# Nanobody variants against DNMP kinase

The target was DNMP kinase from unclassified Caudoviricetes.

Target sequence: MIVGLIGYKNAGKTQITQAFRGLYPELPVRMIGFSNPLYKMLGVLGITEDEIQDKPNRNTPHPKLGGKSIQFALNSLGTDWGRKMIHENIWTDRAMDDAQSHLINFADNVRFPNEFDAVIDRDGLTVAIINPNVCDDGTAPEAHIADLQEQADYKLFNDPAKKSLNDCANELYQAIIQFRLNKCRTTKSFTLEV

Starting nanobody sequence: EVQLVESGGGVVQPGGSLRLSCAASGFTYTTLISYWYRQAAGIERELIARISESGDIKYVDSVKGRFTISRDNSENTMYLQMNSLRAEDTGLYYCAKRVKEGNLLAITIWGQGTLVTVSS

Here is the predicted structure of the unmutated complex.
């Protein structure tokens, strides 16, 4: 099963999935990163995932890149070659091929319409993660978040003043269970019961 | 009571056209996404087209350029214009909607389906 999380930076997407894994350790969980295939391609050049994830140092010169930065390599390989020359969905489709049907696969950073579509097209659950203390940072990656959150199957409010991360993780689990139950009820045309 | 009712199915020759309609009634919910699915005999149900509340549209590759999804919000009706029909387009066509009320988990509501037969 695929579960896509849509939220602004610092809305708590990663913290909620970590809390979920802590509450339900018997449930097999996989994390799906839409950039993971791109990171693996840099790995062939000897660029480690730790270096890639060290975001403050992504813009510094790198000796394995002839003095270009990791960020330059990500933009040129990911956008200029991958999305523009090959296919707009090349990274998203490849990342989703790593999903396993017997796992809960969290796509924890859905930011773009094509990523949202990748979850929907695979019969996945979309969950908006909303922290009332966090808003749009004005960057291009966050320009779609509000509209995608309005389209999401469920809105999960992560207000630290009202809920723990464990409360949010349990709410996420209940949404997953209910989504699966609702799919079992929709075998034909149906009427909602009173 | 929430219902979706498909219409416009029938028998058509290859290269022909049909227009399917999906009428929604009894809705007190907010529509998030509207879908067209099809099911050929012995095959799992296939998503073929969808339209979001904001008007974003997607098609499966096999129908791109031949099928057009549209809606008329004043009549609570969604359409599927099917052109250049092929024998492999034969099947039962369903409309579906993801809908929600407030902060409740969205549900998917299905129509009963309308049969499309493409045969010479």
């Amino acid at each position: 099963m695929i579960v896509g999380l849509i939220g602004y930076k610092n809305a708590g997407k990663t913290q909620i999935t970590q809390a979920f894994r802590g509450l339900y350790p018997e449930l097999p969980v996989r994390m799906i990163g839409f950039s993971n295939p791109l990171y693996k391609m840099l790995g062939v050049l000897g660029i480690t995932e730790d270096e890639i994830q060290d975001k403050p140092n992504r813009n510094t010169p790198h000796p394995k890149l002839g003095g270009k930065s990791i960020q330059f390599a990500l933009n040129s390989l990911g956008t200029d070659w991958g999305r523009k020359m090959i296919h707009e969905n090349i990274w998203t489709d490849r990342a989703m091929d790593d999903a396993q049907s017997h796992l809960i696969n969290f796509a924890d950073n859905v930011r773009f319409p094509n990523e949202f579509d990748a979850v929907i097209d695979r019969d996945g659950l979309t969950v908006a993660i909303i922290n009332p203390n966090v808003c749009d940072d004005g960057t291009a990656p966050e320009a779609h978040i509000a509209d995608l959150q309005e389209q999401a199957d469920y809105k999960l409010f992560n207000d630290p003043a009202k809920k723990s991360l464990n409360d949010c993780a349990n709410e996420l689990y209940q949404a997953i269970i209910q989504f699966r139950l609702n799919k079992c009820r929709t075998t034909k045309s149906f009427t909602l019961e009173v | 009571e929430v219902q979706l009712v498909e219409s416009g199915g029938g028998v058509v020759q290859p290269g022909g056209s049909l227009r399917l309609s999906c009428a929604a009634s009894g809705f007190t919910y907010t529509t998030l996404i509207s879908y067209w699915y099809r099911q050929a005999a012995g095959i799992e149900r296939e998503l073929i087209a969808r339209i979001s509340e904001s008007g974003d549209i997607k098609y499966v590759d096999s129908v791109k350029g031949r099928f057009t999804i549209s809606r008329d919000n004043s009549e609570n009706t969604m359409y599927l214009q099917m052109n250049s029909l092929r024998a492999e387009d034969t099947g039962l066509y369903y409309c579906a909607k993801r809908v929600k009320e407030g902060n409740l988990l969205a549900i998917t509501i299905w129509g009963q389906g309308t049969l499309v037969t493409v045969s010479s």

All structures were predicted, and each outcome came from comparing modelled interfaces, so nothing here was measured.

## 1. Ser52 to Arg

Ser52, in the nanobody's CDR2, only grazed target Gln151. Swapping it for Arg made the modelled interaction much stronger, and this mutant became the parent sequence. Arg52 formed a salt bridge with target Asp117, hydrogen-bonded to Gln151 and lay against Phe116 and Ile120. Its long stem and positive tip probably suited this mix of hydrophobic and acidic surface.

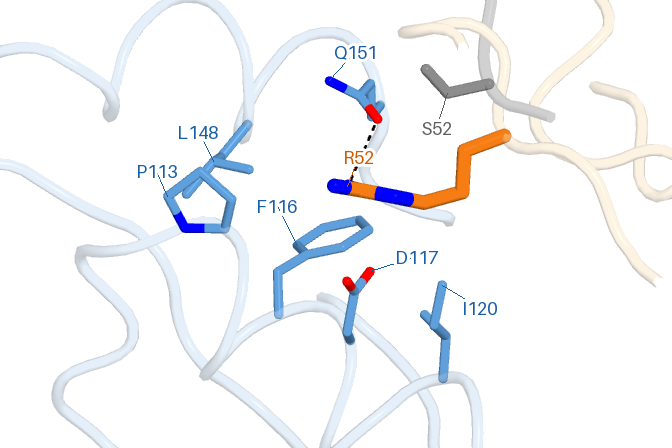
Ser52 to Arg, with the old side chain in gray, the new one in orange, and target residues including Phe116, Asp117, Ile120 and Gln151 in blue. Only one of the repeated predictions is pictured each time, with dashes for its possible hydrogen bonds; the text counts only contacts that most of the models share.

## 2. Ile33 to Val and Leu105 to Val

Ile33 in CDR1 rested on target Ile120, while Leu105 in CDR3 sat against target Asp153, Tyr154, Gln178 and Phe179. Shortening both to Val was predicted to be advantageous, and both swaps were carried forward. Val33 kept little contact with Ile120, Val105 exchanged Asp153 for target Ala175, and binder Ala106 gained a backbone hydrogen bond to target Asn182. Val105 may have seated the loop better, although neither swap was tested alone.

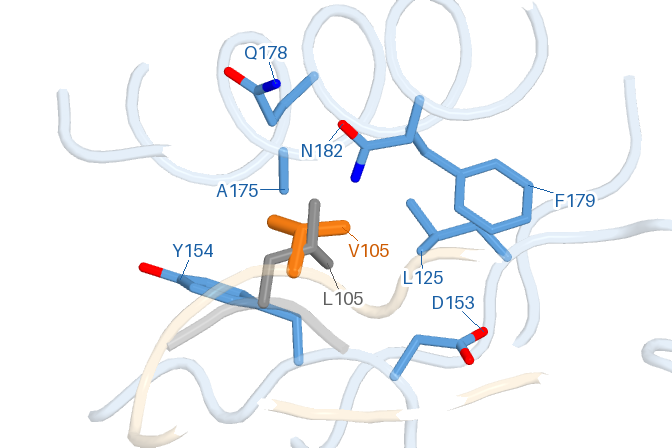
Leu105 to Val among target Tyr154, Ala175, Gln178 and Phe179.

## 3. Arg52 to Asn and Arg98 to Phe

Binder Arg52 engaged the target helix around Asp117. Arg98 in CDR3 paired with target Asp153, hydrogen-bonded to the Gly124 backbone and leaned on Phe179. The mutant was far less likely to bind, by the model. It could not be placed reliably, plausibly because neutral side chains gave up the salt bridges at both sites.

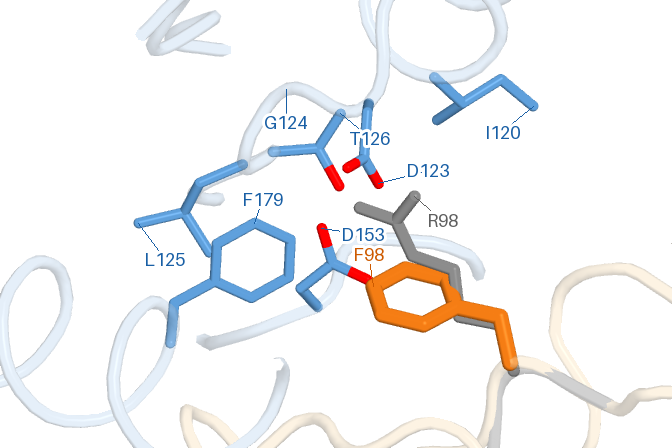
Arg98 to Phe, overlaid on the parent pose, near target Gly124, Asp153 and Phe179.

## 4. Leu104 to Tyr and Val105 to Arg

In CDR3, Leu104 brushed target Asp153 and Tyr154, and Val105 nestled among target Tyr154, Ala175, Gln178 and Phe179. The calculation strongly disfavored this pair of swaps. No dependable pose emerged. A long, charged Arg probably fitted poorly in the largely hydrophobic site, though Tyr104 may have contributed.

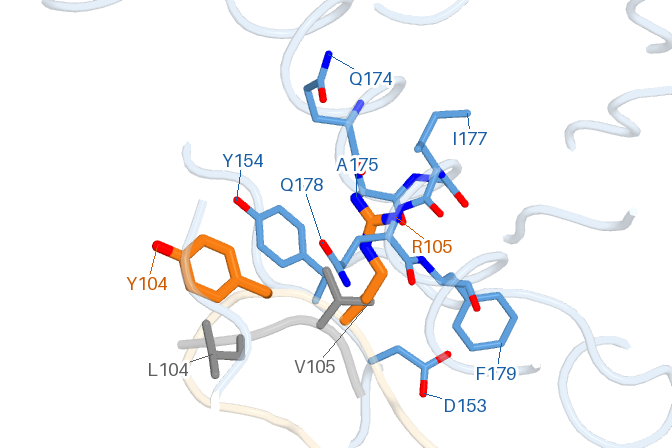
Leu104 to Tyr and Val105 to Arg, overlaid on the parent pose, near target Tyr154, Ala175 and Phe179.

## 5. Arg52 to Ser and Val105 to Leu

These swaps restored two starting residues, replacing the Arg that paired with target Asp117 and the Val that reached target Ala175. Together they were expected to reduce affinity sharply. Ser52 made no consistent contact, Leu105 touched target Asp153 instead of Ala175, and binder Ala106 lost its bond to target Asn182. Gains elsewhere, including a salt bridge from binder Arg98 to target Asp123, apparently could not compensate.

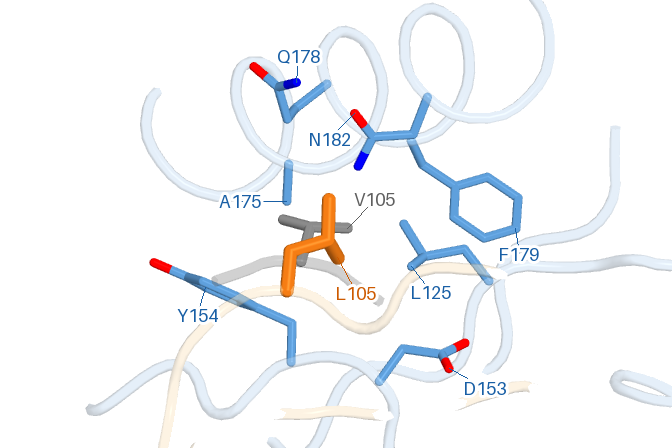
Val105 to Leu beside target Asp153, Tyr154, Ala175 and Asn182.

## 6. Ala106 to Gly

Ala106 in CDR3 lay against target Asp153, and its backbone hydrogen-bonded to that residue's backbone and to target Asn182. With Gly, the modelled interaction got weaker. The hydrogen bonds survived but the packing disappeared, suggesting that the methyl group mattered. Gly may also have loosened the loop.

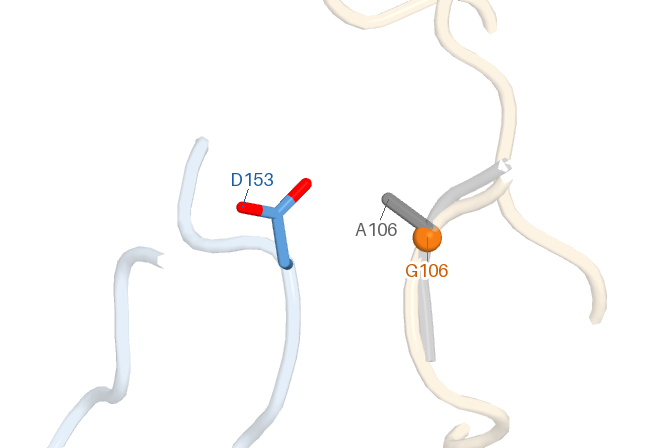
Ala106 to Gly next to target Asp153.

## 7. Arg52 to His and Thr108 to Asp

Binder Arg52 spanned target Phe116, Asp117, Ile120 and Gln151, whereas Thr108 in CDR3 had no regular partner. The swaps were predicted to be damaging. His52 touched and hydrogen-bonded to Asp117 but lost the other contacts. Asp108 formed a salt bridge with target Lys183 yet sat near acidic target Asp123, and binder Arg98 now lay close to Lys183. Shorter reach and like-charge repulsion could both have played a part.

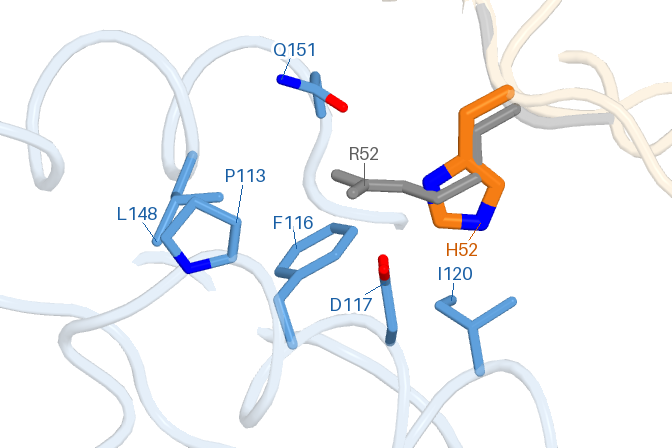
Arg52 to His near target Phe116, Asp117, Ile120 and Gln151.

## 8. Val105 to Ser

Binder Val105 filled the space between target Tyr154, Ala175, Gln178 and Phe179. By the model, swapping it for Ser made binding much less likely. Ser105 only skimmed the surrounding residues, so a small polar side chain seemed unable to replace the hydrophobic packing of Val.

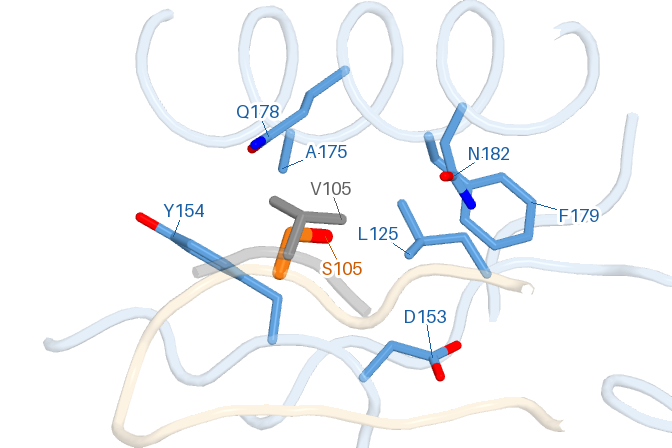
Val105 to Ser among target Leu125, Tyr154, Ala175 and Phe179.

## 9. Val33 to Ile and Arg52 to Thr

Binder Val33 lightly touched target Ile120, part of the patch that binder Arg52 covered. The calculation disfavored this mutant. Ile33 regained packing against Ile120 and framework Tyr94 met target Phe190, but Thr52 held no lasting contact. Losing Arg probably outweighed the added packing.

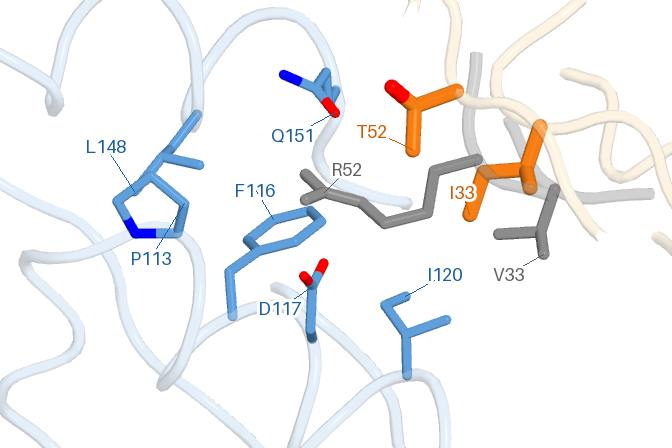
Val33 to Ile and Arg52 to Thr near target Phe116, Asp117 and Ile120.

## 10. Arg52 to Trp and Lys100 to Met

Binder Arg52 offered a positive charge to target Asp117, and Lys100 in CDR3 hydrogen-bonded to the backbone of target Ala152. Replacing both was predicted to be highly damaging. The model found no convincing arrangement for the complex. Hydrophobic side chains presumably could not replace those polar links, but each swap's share was unresolved.

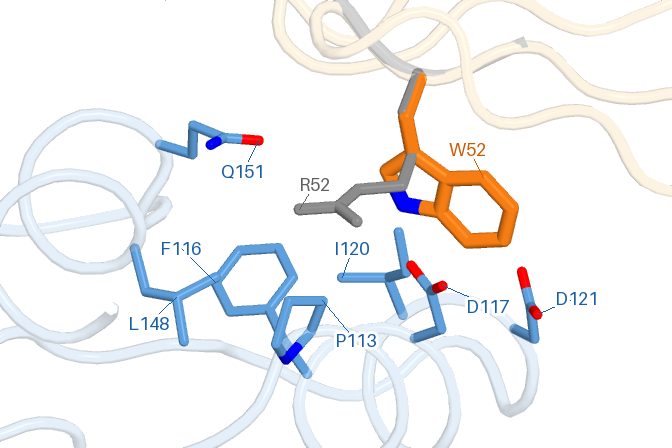
Arg52 to Trp, overlaid on the parent pose, near target Phe116, Asp117 and Ile120.

## 11. Arg98 to Phe and Val105 to Tyr

Binder Arg98 and Val105 both touched target Phe179, with Arg98 also pairing with target Asp153. Aromatic rings at these positions were expected to reduce affinity greatly. The pose was too uncertain to assign contacts. A lost salt bridge and crowding at position 105 were both plausible causes.

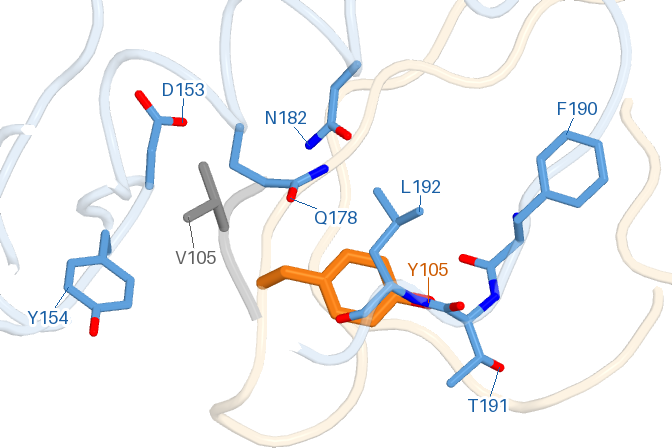
Val105 to Tyr, overlaid on the parent pose, near target Tyr154, Gln178 and Asn182.

## 12. Asn103 to Ile and Leu104 to Phe

These CDR3 residues made only glancing contacts, Asn103 with target Tyr154 and Lys155, and Leu104 with target Asp153 and Tyr154. The modelled interaction weakened in the mutant. Ile103 just reached Tyr154, and Phe104 just reached Asp153. The nanobody shifted, with framework Arg45 meeting target Phe190 and binder Ala106 losing its bond to target Asn182. The swaps may have unsettled the loop without adding useful packing of their own.

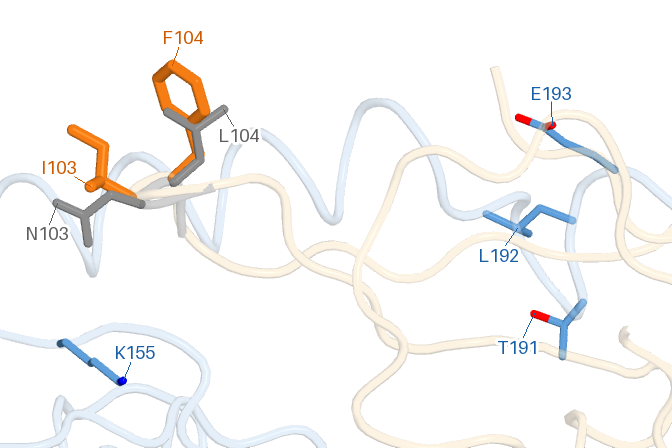
Asn103 to Ile and Leu104 to Phe near target Lys155, Thr191 and Leu192.

## 13. Val105 to Phe

This swap enlarged the binder side chain lodged between target Tyr154, Ala175, Gln178 and Phe179 while keeping it hydrophobic. The calculation weighed heavily against it. No trustworthy pose remained, which suggested that the site had too little room for a ring and that hydrophobicity alone was insufficient.

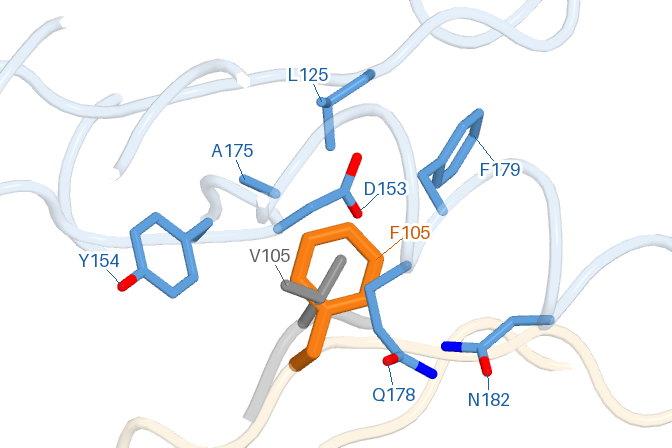
Val105 to Phe among target Tyr154, Ala175, Gln178 and Phe179.

## 14. Leu104 to Ile

Binder Leu104, in faint contact with target Asp153 and Tyr154, was swapped for its isomer. The mutant was less likely to bind, by the model. Ile104 grazed the same residues, so the contacts did not explain the result.

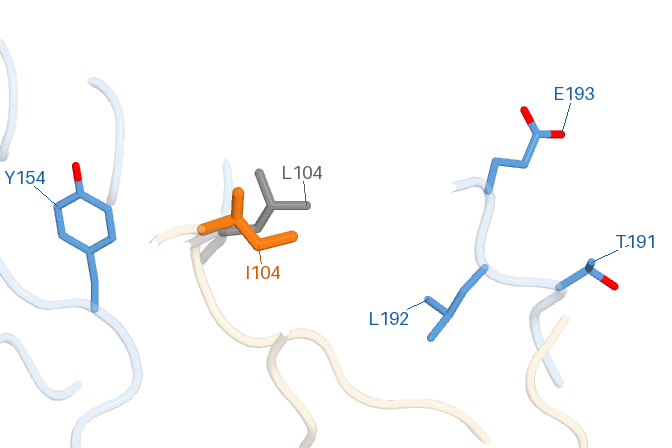
Leu104 to Ile near target Tyr154, Thr191 and Leu192.

## 15. Asp56 to Ser and Ile107 to Trp

Asp56 in CDR2 sat close to target Asp117, and Ile107 in CDR3 rested on target Asn182 and Arg185. The swaps were expected to enhance affinity, and both entered the parent sequence. Ser56 hydrogen-bonded to Asp117, while Trp107 kept only the packing against Asn182. Trading charge repulsion for a hydrogen bond was a plausible reason, but no mutant separated the two swaps.

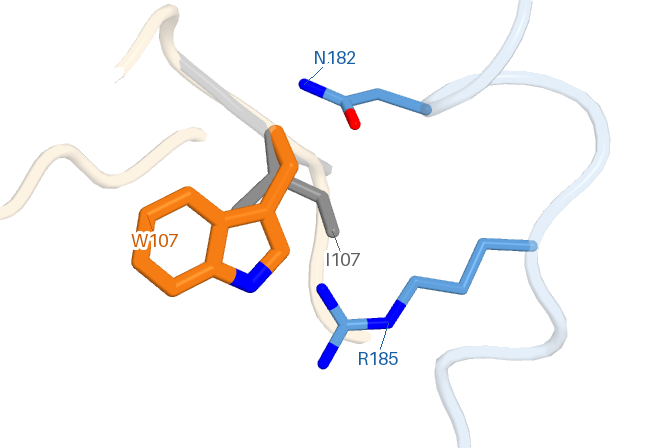
Ile107 to Trp beside target Asn182 and Arg185.

## 16. Val33 to Tyr

Val33 in CDR1 scarcely reached target Ile120. Against the updated parent sequence, Tyr was predicted to be damaging. Binder Tyr33, Arg50 and Arg52 all gained packing against Ile120, and binder Arg98 added a salt bridge to target Asp123. These extra contacts left the decline unexplained.

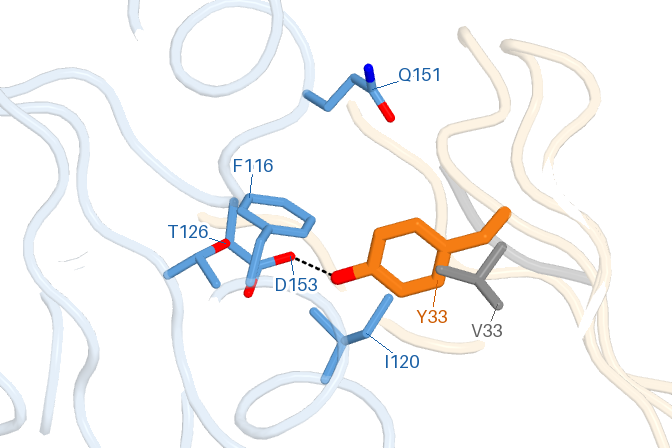
Val33 to Tyr near target Phe116, Ile120 and Gln151.

## 17. Arg98 to Pro and Ala106 to Tyr

Both CDR3 residues held target Asp153, Arg98 through a salt bridge and Ala106 through packing and backbone pairing. The model rated this mutant far less likely to bind and could not settle on a pose. Pro could not supply the salt bridge and may have distorted the loop, while Tyr may have been too bulky for the close backbone approach.

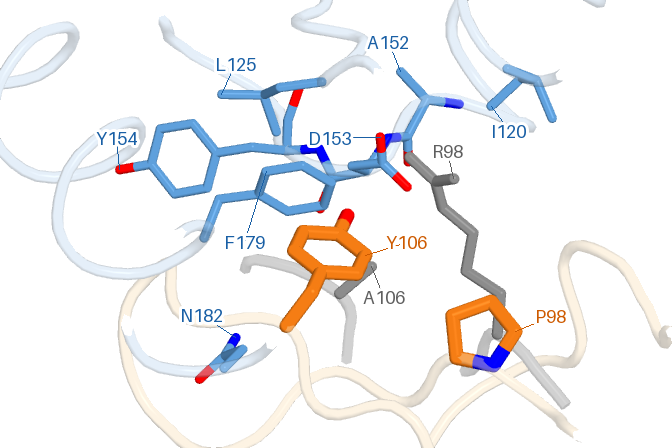
Arg98 to Pro and Ala106 to Tyr, overlaid on the parent pose, near target Asp153, Phe179 and Asn182.

## The resulting design and what the predictions favored

Mutant 15 was the best overall and was far more likely to bind than the start, by the model. It carried Ile33 to Val, Ser52 to Arg, Asp56 to Ser, Leu105 to Val and Ile107 to Trp, and its interface was predicted with confidence.

Final sequence: EVQLVESGGGVVQPGGSLRLSCAASGFTYTTLVSYWYRQAAGIERELIARIRESGSIKYVDSVKGRFTISRDNSENTMYLQMNSLRAEDTGLYYCAKRVKEGNLVAWTIWGQGTLVTVSS

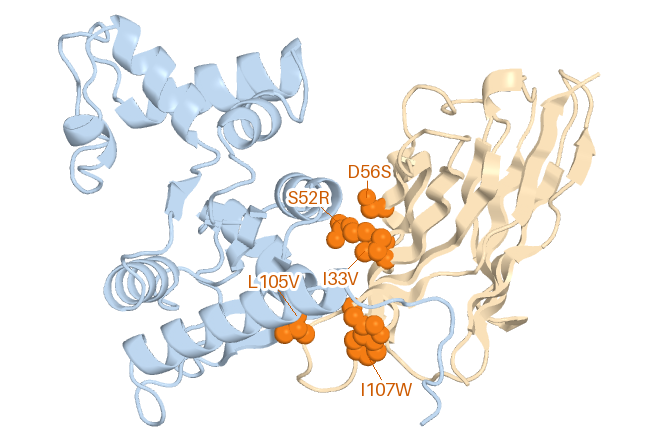
The whole final complex, with the target in pale blue, the binder in pale orange and side chains that differ from the start as orange spheres.

The predictions favored a positively charged CDR2 facing the target helix that bore Asp117 and Asp121. Binder Arg50, Arg52 and Lys58 supplied the salt bridges, with neutral Ser56 alongside. Arg52 had the clearest support, since it gave a large gain alone and every mutant that replaced it fell behind.

In CDR3, the calculation preferred a compact hydrophobic Val105 against target Tyr154, Ala175, Gln178 and Phe179, and Ala over Gly at 106, where the backbone paired with target Asp153. Binder Arg98 also appeared worth keeping for its salt bridge to Asp153, although it was only ever replaced together with another residue.

The predictions argued against polar, charged or aromatic side chains at binder position 105, Tyr at 33 and, more tentatively, acidic residues near target Asp117 or Asp123. They also favored leaving binder Leu104 in place, despite its light contact with the target.